Reshaping a minibinder against a Pseudonocardia polyketide cyclase/dehydrase

The target, a polyketide cyclase/dehydrase from Pseudonocardia or possibly one domain of it: MVGVQRVMTVRTPAETVLRYLSDHGNSEIWDPTVRSSTRSDGGGPIVVGAAWRTVAVWGGRESELDHTLQELTAGRVVFVAENPAVSATEEIVVEPAEGGGSVVSFHARVRLKGLLKLAAPFLRREFERHGDELERILPPVLERLQGSAPAPPP

The starting design, a 72-residue minibinder: SSLPDELHYLVDFIKNEENIEEMAEASAAGLIELGVTRADLEYNKNRTSDERQKRLYQAYINAFRELEEEEQ

This is the structural model for those sequences.
């Protein structure tokens, strides 16, 4: 099992953040390892059981995963992902912050299968690098959901 | 998945690392314990046109030969 956790603060309200992140198709914008994520269940509302076929890129190689929305509550989104080589869980917790924004906690965990278990030490380094990139990329994306930038300080 | 497919996933995953020969040497015994043979490595090496994959398969083949010699 290899995992990474990051906590970010944004000015976007929690309901807006949660709605955006509950659609795994949006991960093409904020997750640098996702090349595409397309509904695989025929479309429709984003509810538990919604599914995507995701093309992910790690170390220059594409792989395909089936993502499923396993949990969706007022403050929590859980995706599970599966293919022949890995199983993964992405847990996103969104809490209101003082002043109307949000605290967003991202926790990803991956279980390697078969011979790929021998790659776990290398994957740990890649996961930490990925978490650092996510902290840089995700907050500006979430901030833009409000449609305007705040006035700059003088 | 079959053993050749699992071996392909592993090799493809790590082929772009800077020190692939060292990785192969460090993990070769683990592959042997899991039932990978030198013939499996040769088979997969001959099926790919990716030069970094070929290099990594060859590094595993070399490490397997070294471990075989130590048993003598």

The site centred on a greasy helical stretch of the target, formed by L115, L116, L118, A119, F122 and L123 and ending in the charged R125 and E126. Around it lay W58, R61 and E62 on strands, and G59, P84, A85 and G114 in loops. Every structure and binding outcome here was computed, with no experimental measurement behind it.

Round 1 made E17->K/M23->P, in a binder loop and helix 2. The starting design had no reliable docked position, so its residues had no assignable contacts. The pair was predicted to hurt binding. The variant did not settle either; proline may have strained the helix, but the two effects could not be separated.

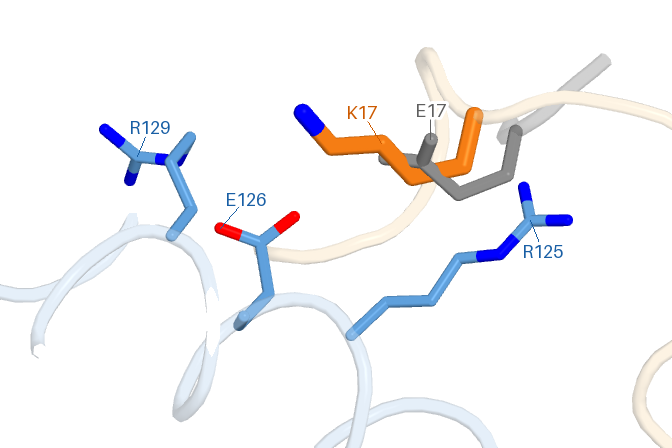
E17->K near target R125, E126 and R129, with the old side chain gray, the new one orange and target residues blue, as in the other close-ups. Each close-up shows one of several predicted models, with close polar atoms joined by dashes; only those that persist from model to model count as bonds in the text.

Round 2 tried E6->S/F13->V in helix 1, again with no known contacts. Introduced together, they impaired predicted binding. Placement stayed uncertain, though both smaller residues favor helices less, which may have mattered.

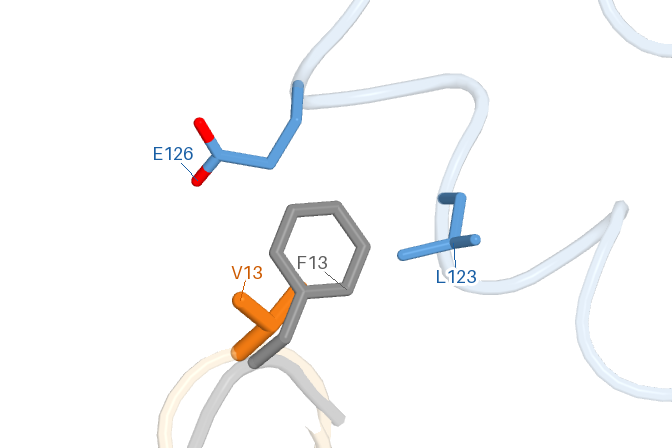
F13->V near target L123 and E126.

Round 3 tested I14->L, at another helix 1 position without assigned partners. Predicted affinity was compromised. No dependable complex emerged to explain why so mild a swap cost anything.

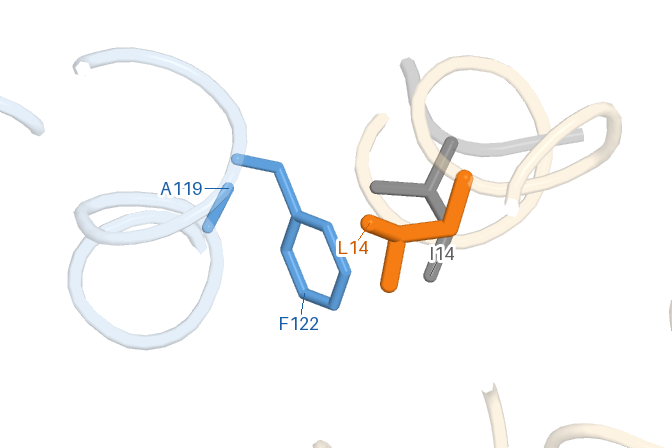
I14->L near target A119 and F122.

Round 4 neutralized the still unplaced loop glutamate with E17->Q. The prediction was a probable impairment. Docking remained unresolved, and the starting sequence stayed the working design.

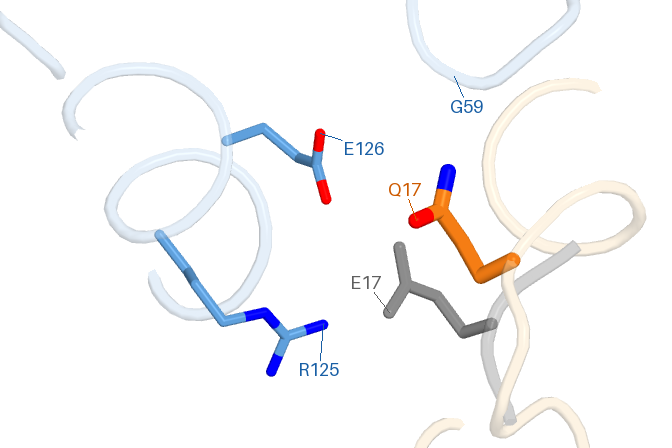
E17->Q near target G59, R125 and E126.

Round 5 combined M23->A/E51->P, in helices 2 and 4, neither with established contacts. In the modelled complex, this variant bound more favorably and became the working design. There was now a credible pose, with A23 against target F122 and P51 making no lasting contact. A short side chain plausibly let helix 2 approach the aromatic ring, although neither swap was tested alone.

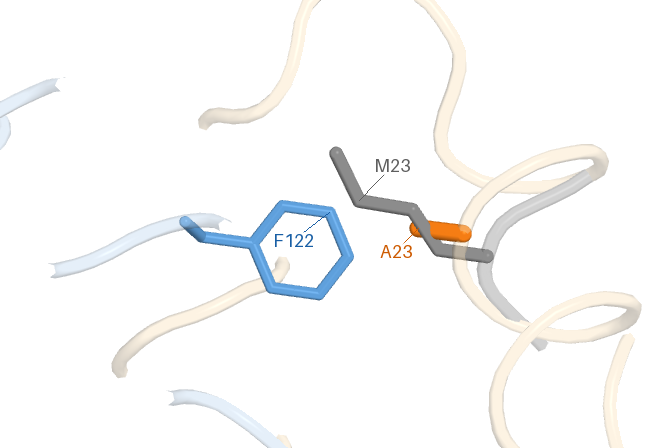
M23->A beside target F122.

Round 6 applied L10->G to a helix 1 leucine that nestled among target L116, L118 and A119. On this prediction, binding would be far weaker. The pose was lost, probably because glycine both emptied a hydrophobic contact and loosened the helix.

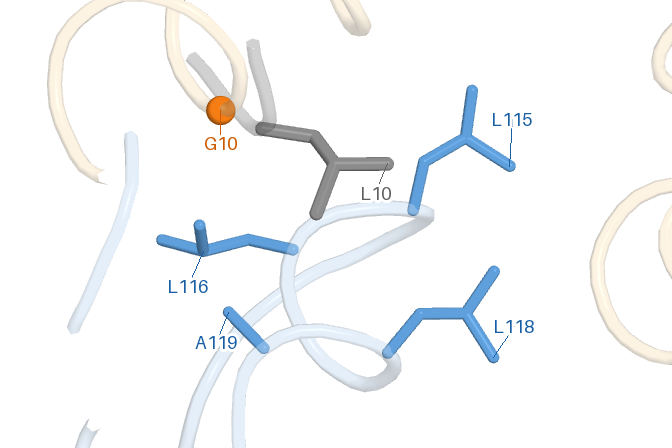
L10->G with target L115, L116, L118 and A119.

Round 7 reversed a charge with K15->E, at a helix 1 lysine with no persistent target partner. It hurt predicted binding badly. The binder no longer docked convincingly, which the direct contacts did not explain.

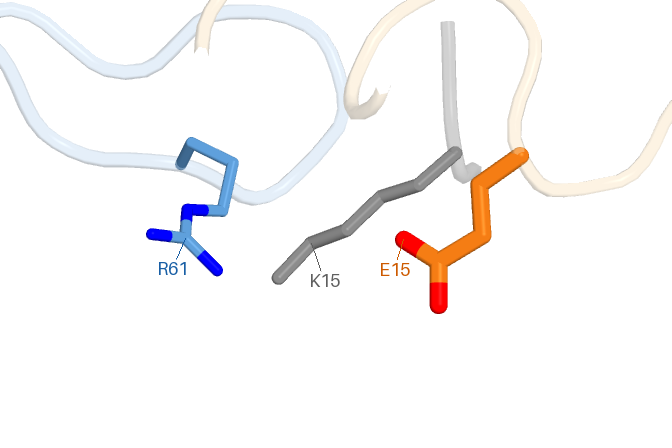
K15->E near target R61.

Round 8 paired N16->F/A23->N. The binder's N16 had hydrogen-bonded to the backbone of target G59, and A23 had rested on F122. Together the swaps severely impaired modelled binding, and no trustworthy pose remained. A ring might have crowded the G59 loop, or a polar amide might have suited F122 poorly.

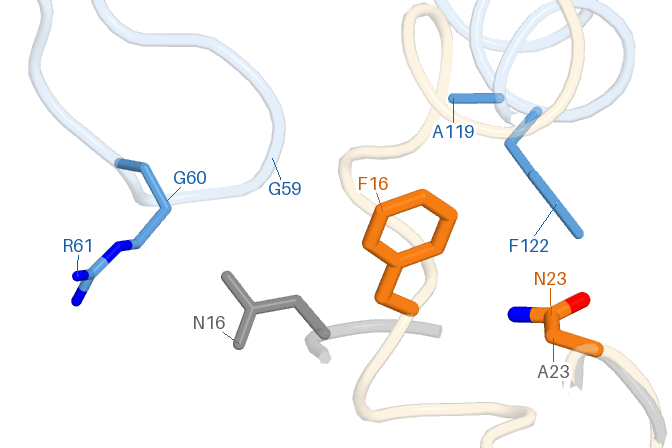
N16->F/A23->N with target G59, G60, R61, A119 and F122.

Round 9 made I14->L/N16->G, changing an isoleucine that lay against target F122 and the asparagine bonded to G59. Predicted affinity improved, and both swaps were carried forward. L14 reached A119 as well as F122, G16 only grazed G59, and the binder's E6 picked up G114. The hydrogen bond was evidently dispensable, and the helix may have seated better. Leucine alone had fared worse in round 3, but in an undocked background, so the credit could not be divided.

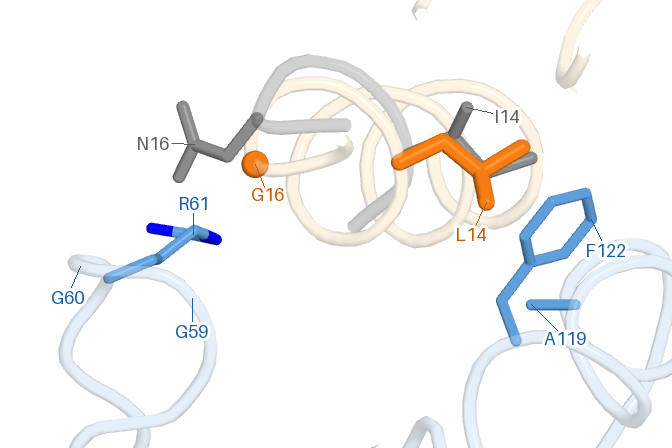
I14->L/N16->G with target G59, G60, R61, A119 and F122.

Round 10 tried E6->W/G30->D. The binder's E6 had touched target G114 and L115 and hydrogen-bonded to the L115 backbone, while G30 had brushed L118. The computed verdict was a probable impairment, and a large one. The pose dissolved. Tryptophan could not accept that hydrogen bond, and aspartate would have put charge beside a leucine, so either could have been responsible.

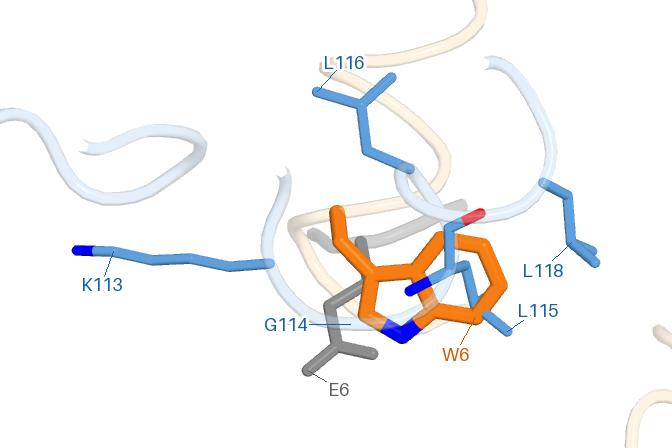
E6->W with target K113, G114, L115, L116 and L118.

Round 11 changed the same backbone-bonded glutamate alone, with E6->R. In the model, the variant bound less favorably than the working design. R6 still leaned on target L115, but the hydrogen bond and the G114 contact went, as did the contact between binder L3 and L115. This suggested that position 6 needed an acceptor for the target backbone, a role arginine could not fill.

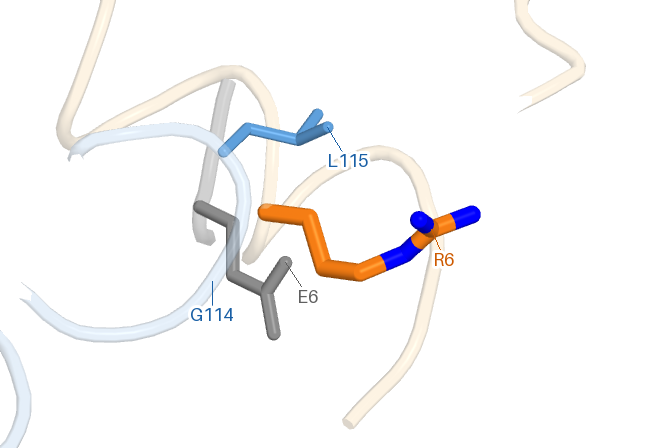
E6->R beside target G114 and L115.

Round 12 introduced H8->N, at a helix 1 histidine that made no consistent contact with the target. On this prediction, binding would be stronger, and the swap joined the working design. N8 made no regular contact either, and E6 slipped off target G114, so the contacts offered no reason for the gain.

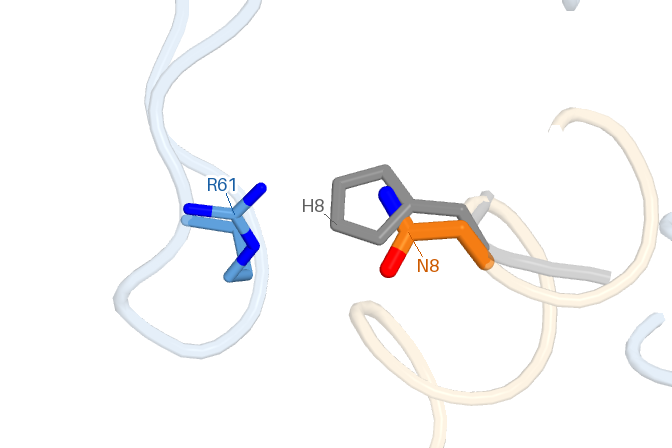
H8->N near target R61.

Round 13 put N19->D into the binder loop, where the asparagine had no steady partner on the target. Predicted binding hardly changed, and the swap was not kept. The aspartate also stood clear, presumably too distant for its charge to matter.

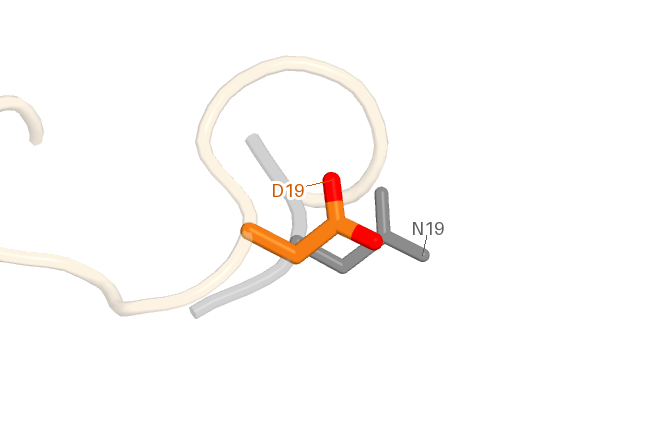
N19->D, with no target residue close enough to be drawn.

Round 14 returned to the leucine lodged among target L116, L118 and A119, with L10->Y. Placed in this binder, it greatly impaired predicted binding. The complex lost its defined arrangement. Considering glycine's result too, this spot seemed to need a close fit, with tyrosine too bulky or too polar.

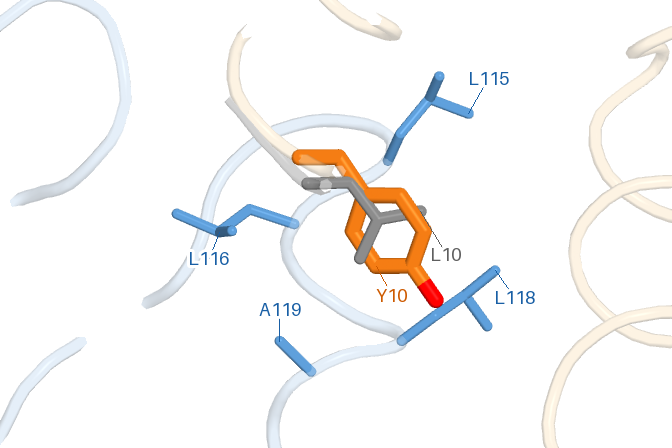
L10->Y with target L115, L116, L118 and A119.

Round 15 made Y9->F/L10->Q, altering that same leucine and a tyrosine that lay on target P84 and A85. Computed affinity was heavily compromised, with no convincing pose. A polar glutamine among hydrophobic neighbors was the likelier cause, given the other swaps at position 10, but loss of the tyrosine hydroxyl was never tested separately.

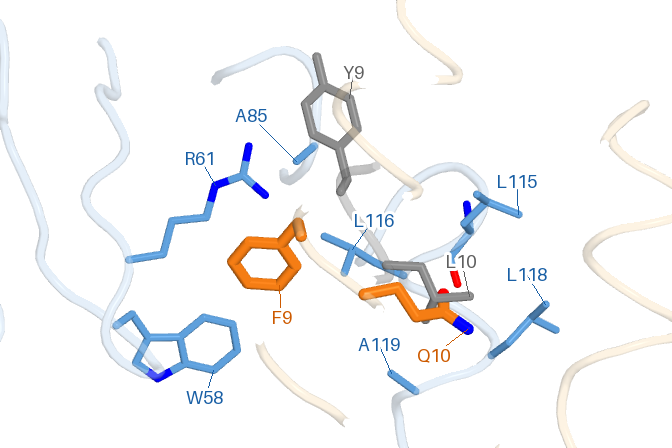
Y9->F/L10->Q with target W58, R61, A85, L115, L116, L118 and A119.

Round 16 tested S27->T, at a helix 2 serine that only skimmed target L118. The prediction was a probable improvement, and the working design took it on. T27 packed properly against L118, its extra methyl group apparently filling a small gap.

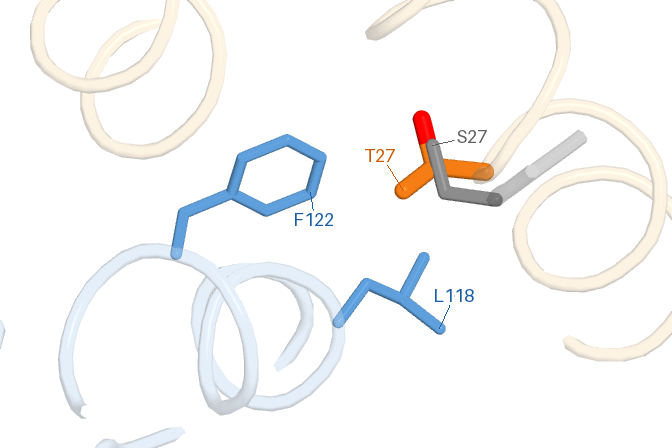
S27->T with target L118 and F122.

Round 17 revisited E17->Q. By now the binder's E17 lay against target F122 and formed a salt bridge with R125, while sitting near the like-charged E126. In the modelled complex, the variant bound about as favorably as the working design, which kept its glutamate. Q17 retained the F122 contact, and losing the attraction may have been offset by losing the repulsion. The same swap had ranked worse in round 4, where there was no pose to interpret.

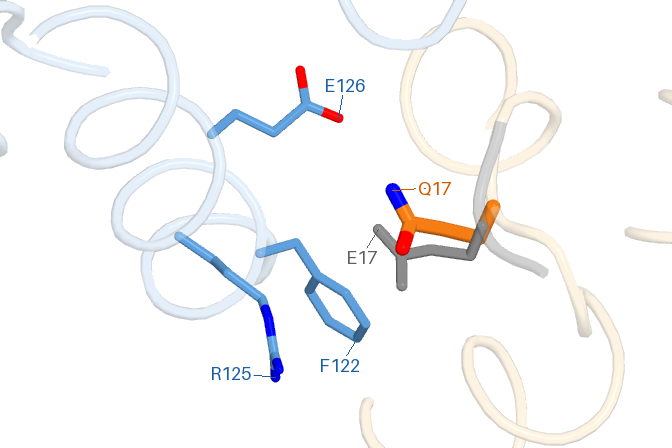
E17->Q with target F122, R125 and E126.

The best design was therefore the one from round 16, carrying H8->N/I14->L/N16->G/M23->A/S27->T/E51->P. It had a confident interface and far better predicted binding than the start.

Its sequence: SSLPDELNYLVDFLKGEENIEEAAEATAAGLIELGVTRADLEYNKNRTSDPRQKRLYQAYINAFRELEEEEQ

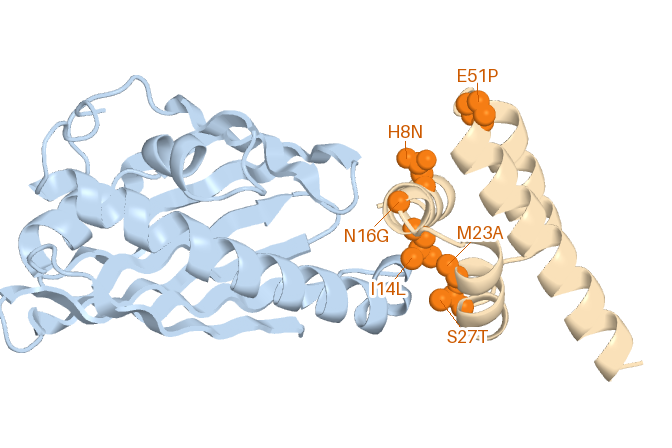
The final complex, with the target pale blue, the binder pale orange and side chains that differ from the start as orange spheres.

The predictions favored a binder that covered the target's hydrophobic helix with closely fitting side chains from two helices. Binder L10 was the clearest requirement, meeting target L116, L118 and A119, and every variant that replaced it lost the pose. Beside it, binder F13 spanned L116, A119, F122 and L123. Target F122 also took binder L14 and the small A23, while L118 preferred threonine to serine at binder position 27. Binder L7, L31, L34 and V36 gathered around L115, with L31 and L34 also reaching L118, though these four were never varied.

At the rim, the models favored an acceptor such as glutamate at binder position 6 for the target's L115 backbone. Binder Y9 covered P84 and A85, and D12 formed a salt bridge with R61, although neither was tested alone. Position 17 took glutamate or glutamine once the binder was docked, and position 16 accommodated glycine. The predictions argued against shrinking, enlarging or adding polarity to position 10, against arginine at 6, and against glutamate at 15, even though that lysine held no steady contact. More tentatively, since these came in pairs, they disfavored bulky rings at 6 and 16, and polar or charged replacements at 23 and 30, facing the target's hydrophobic helix.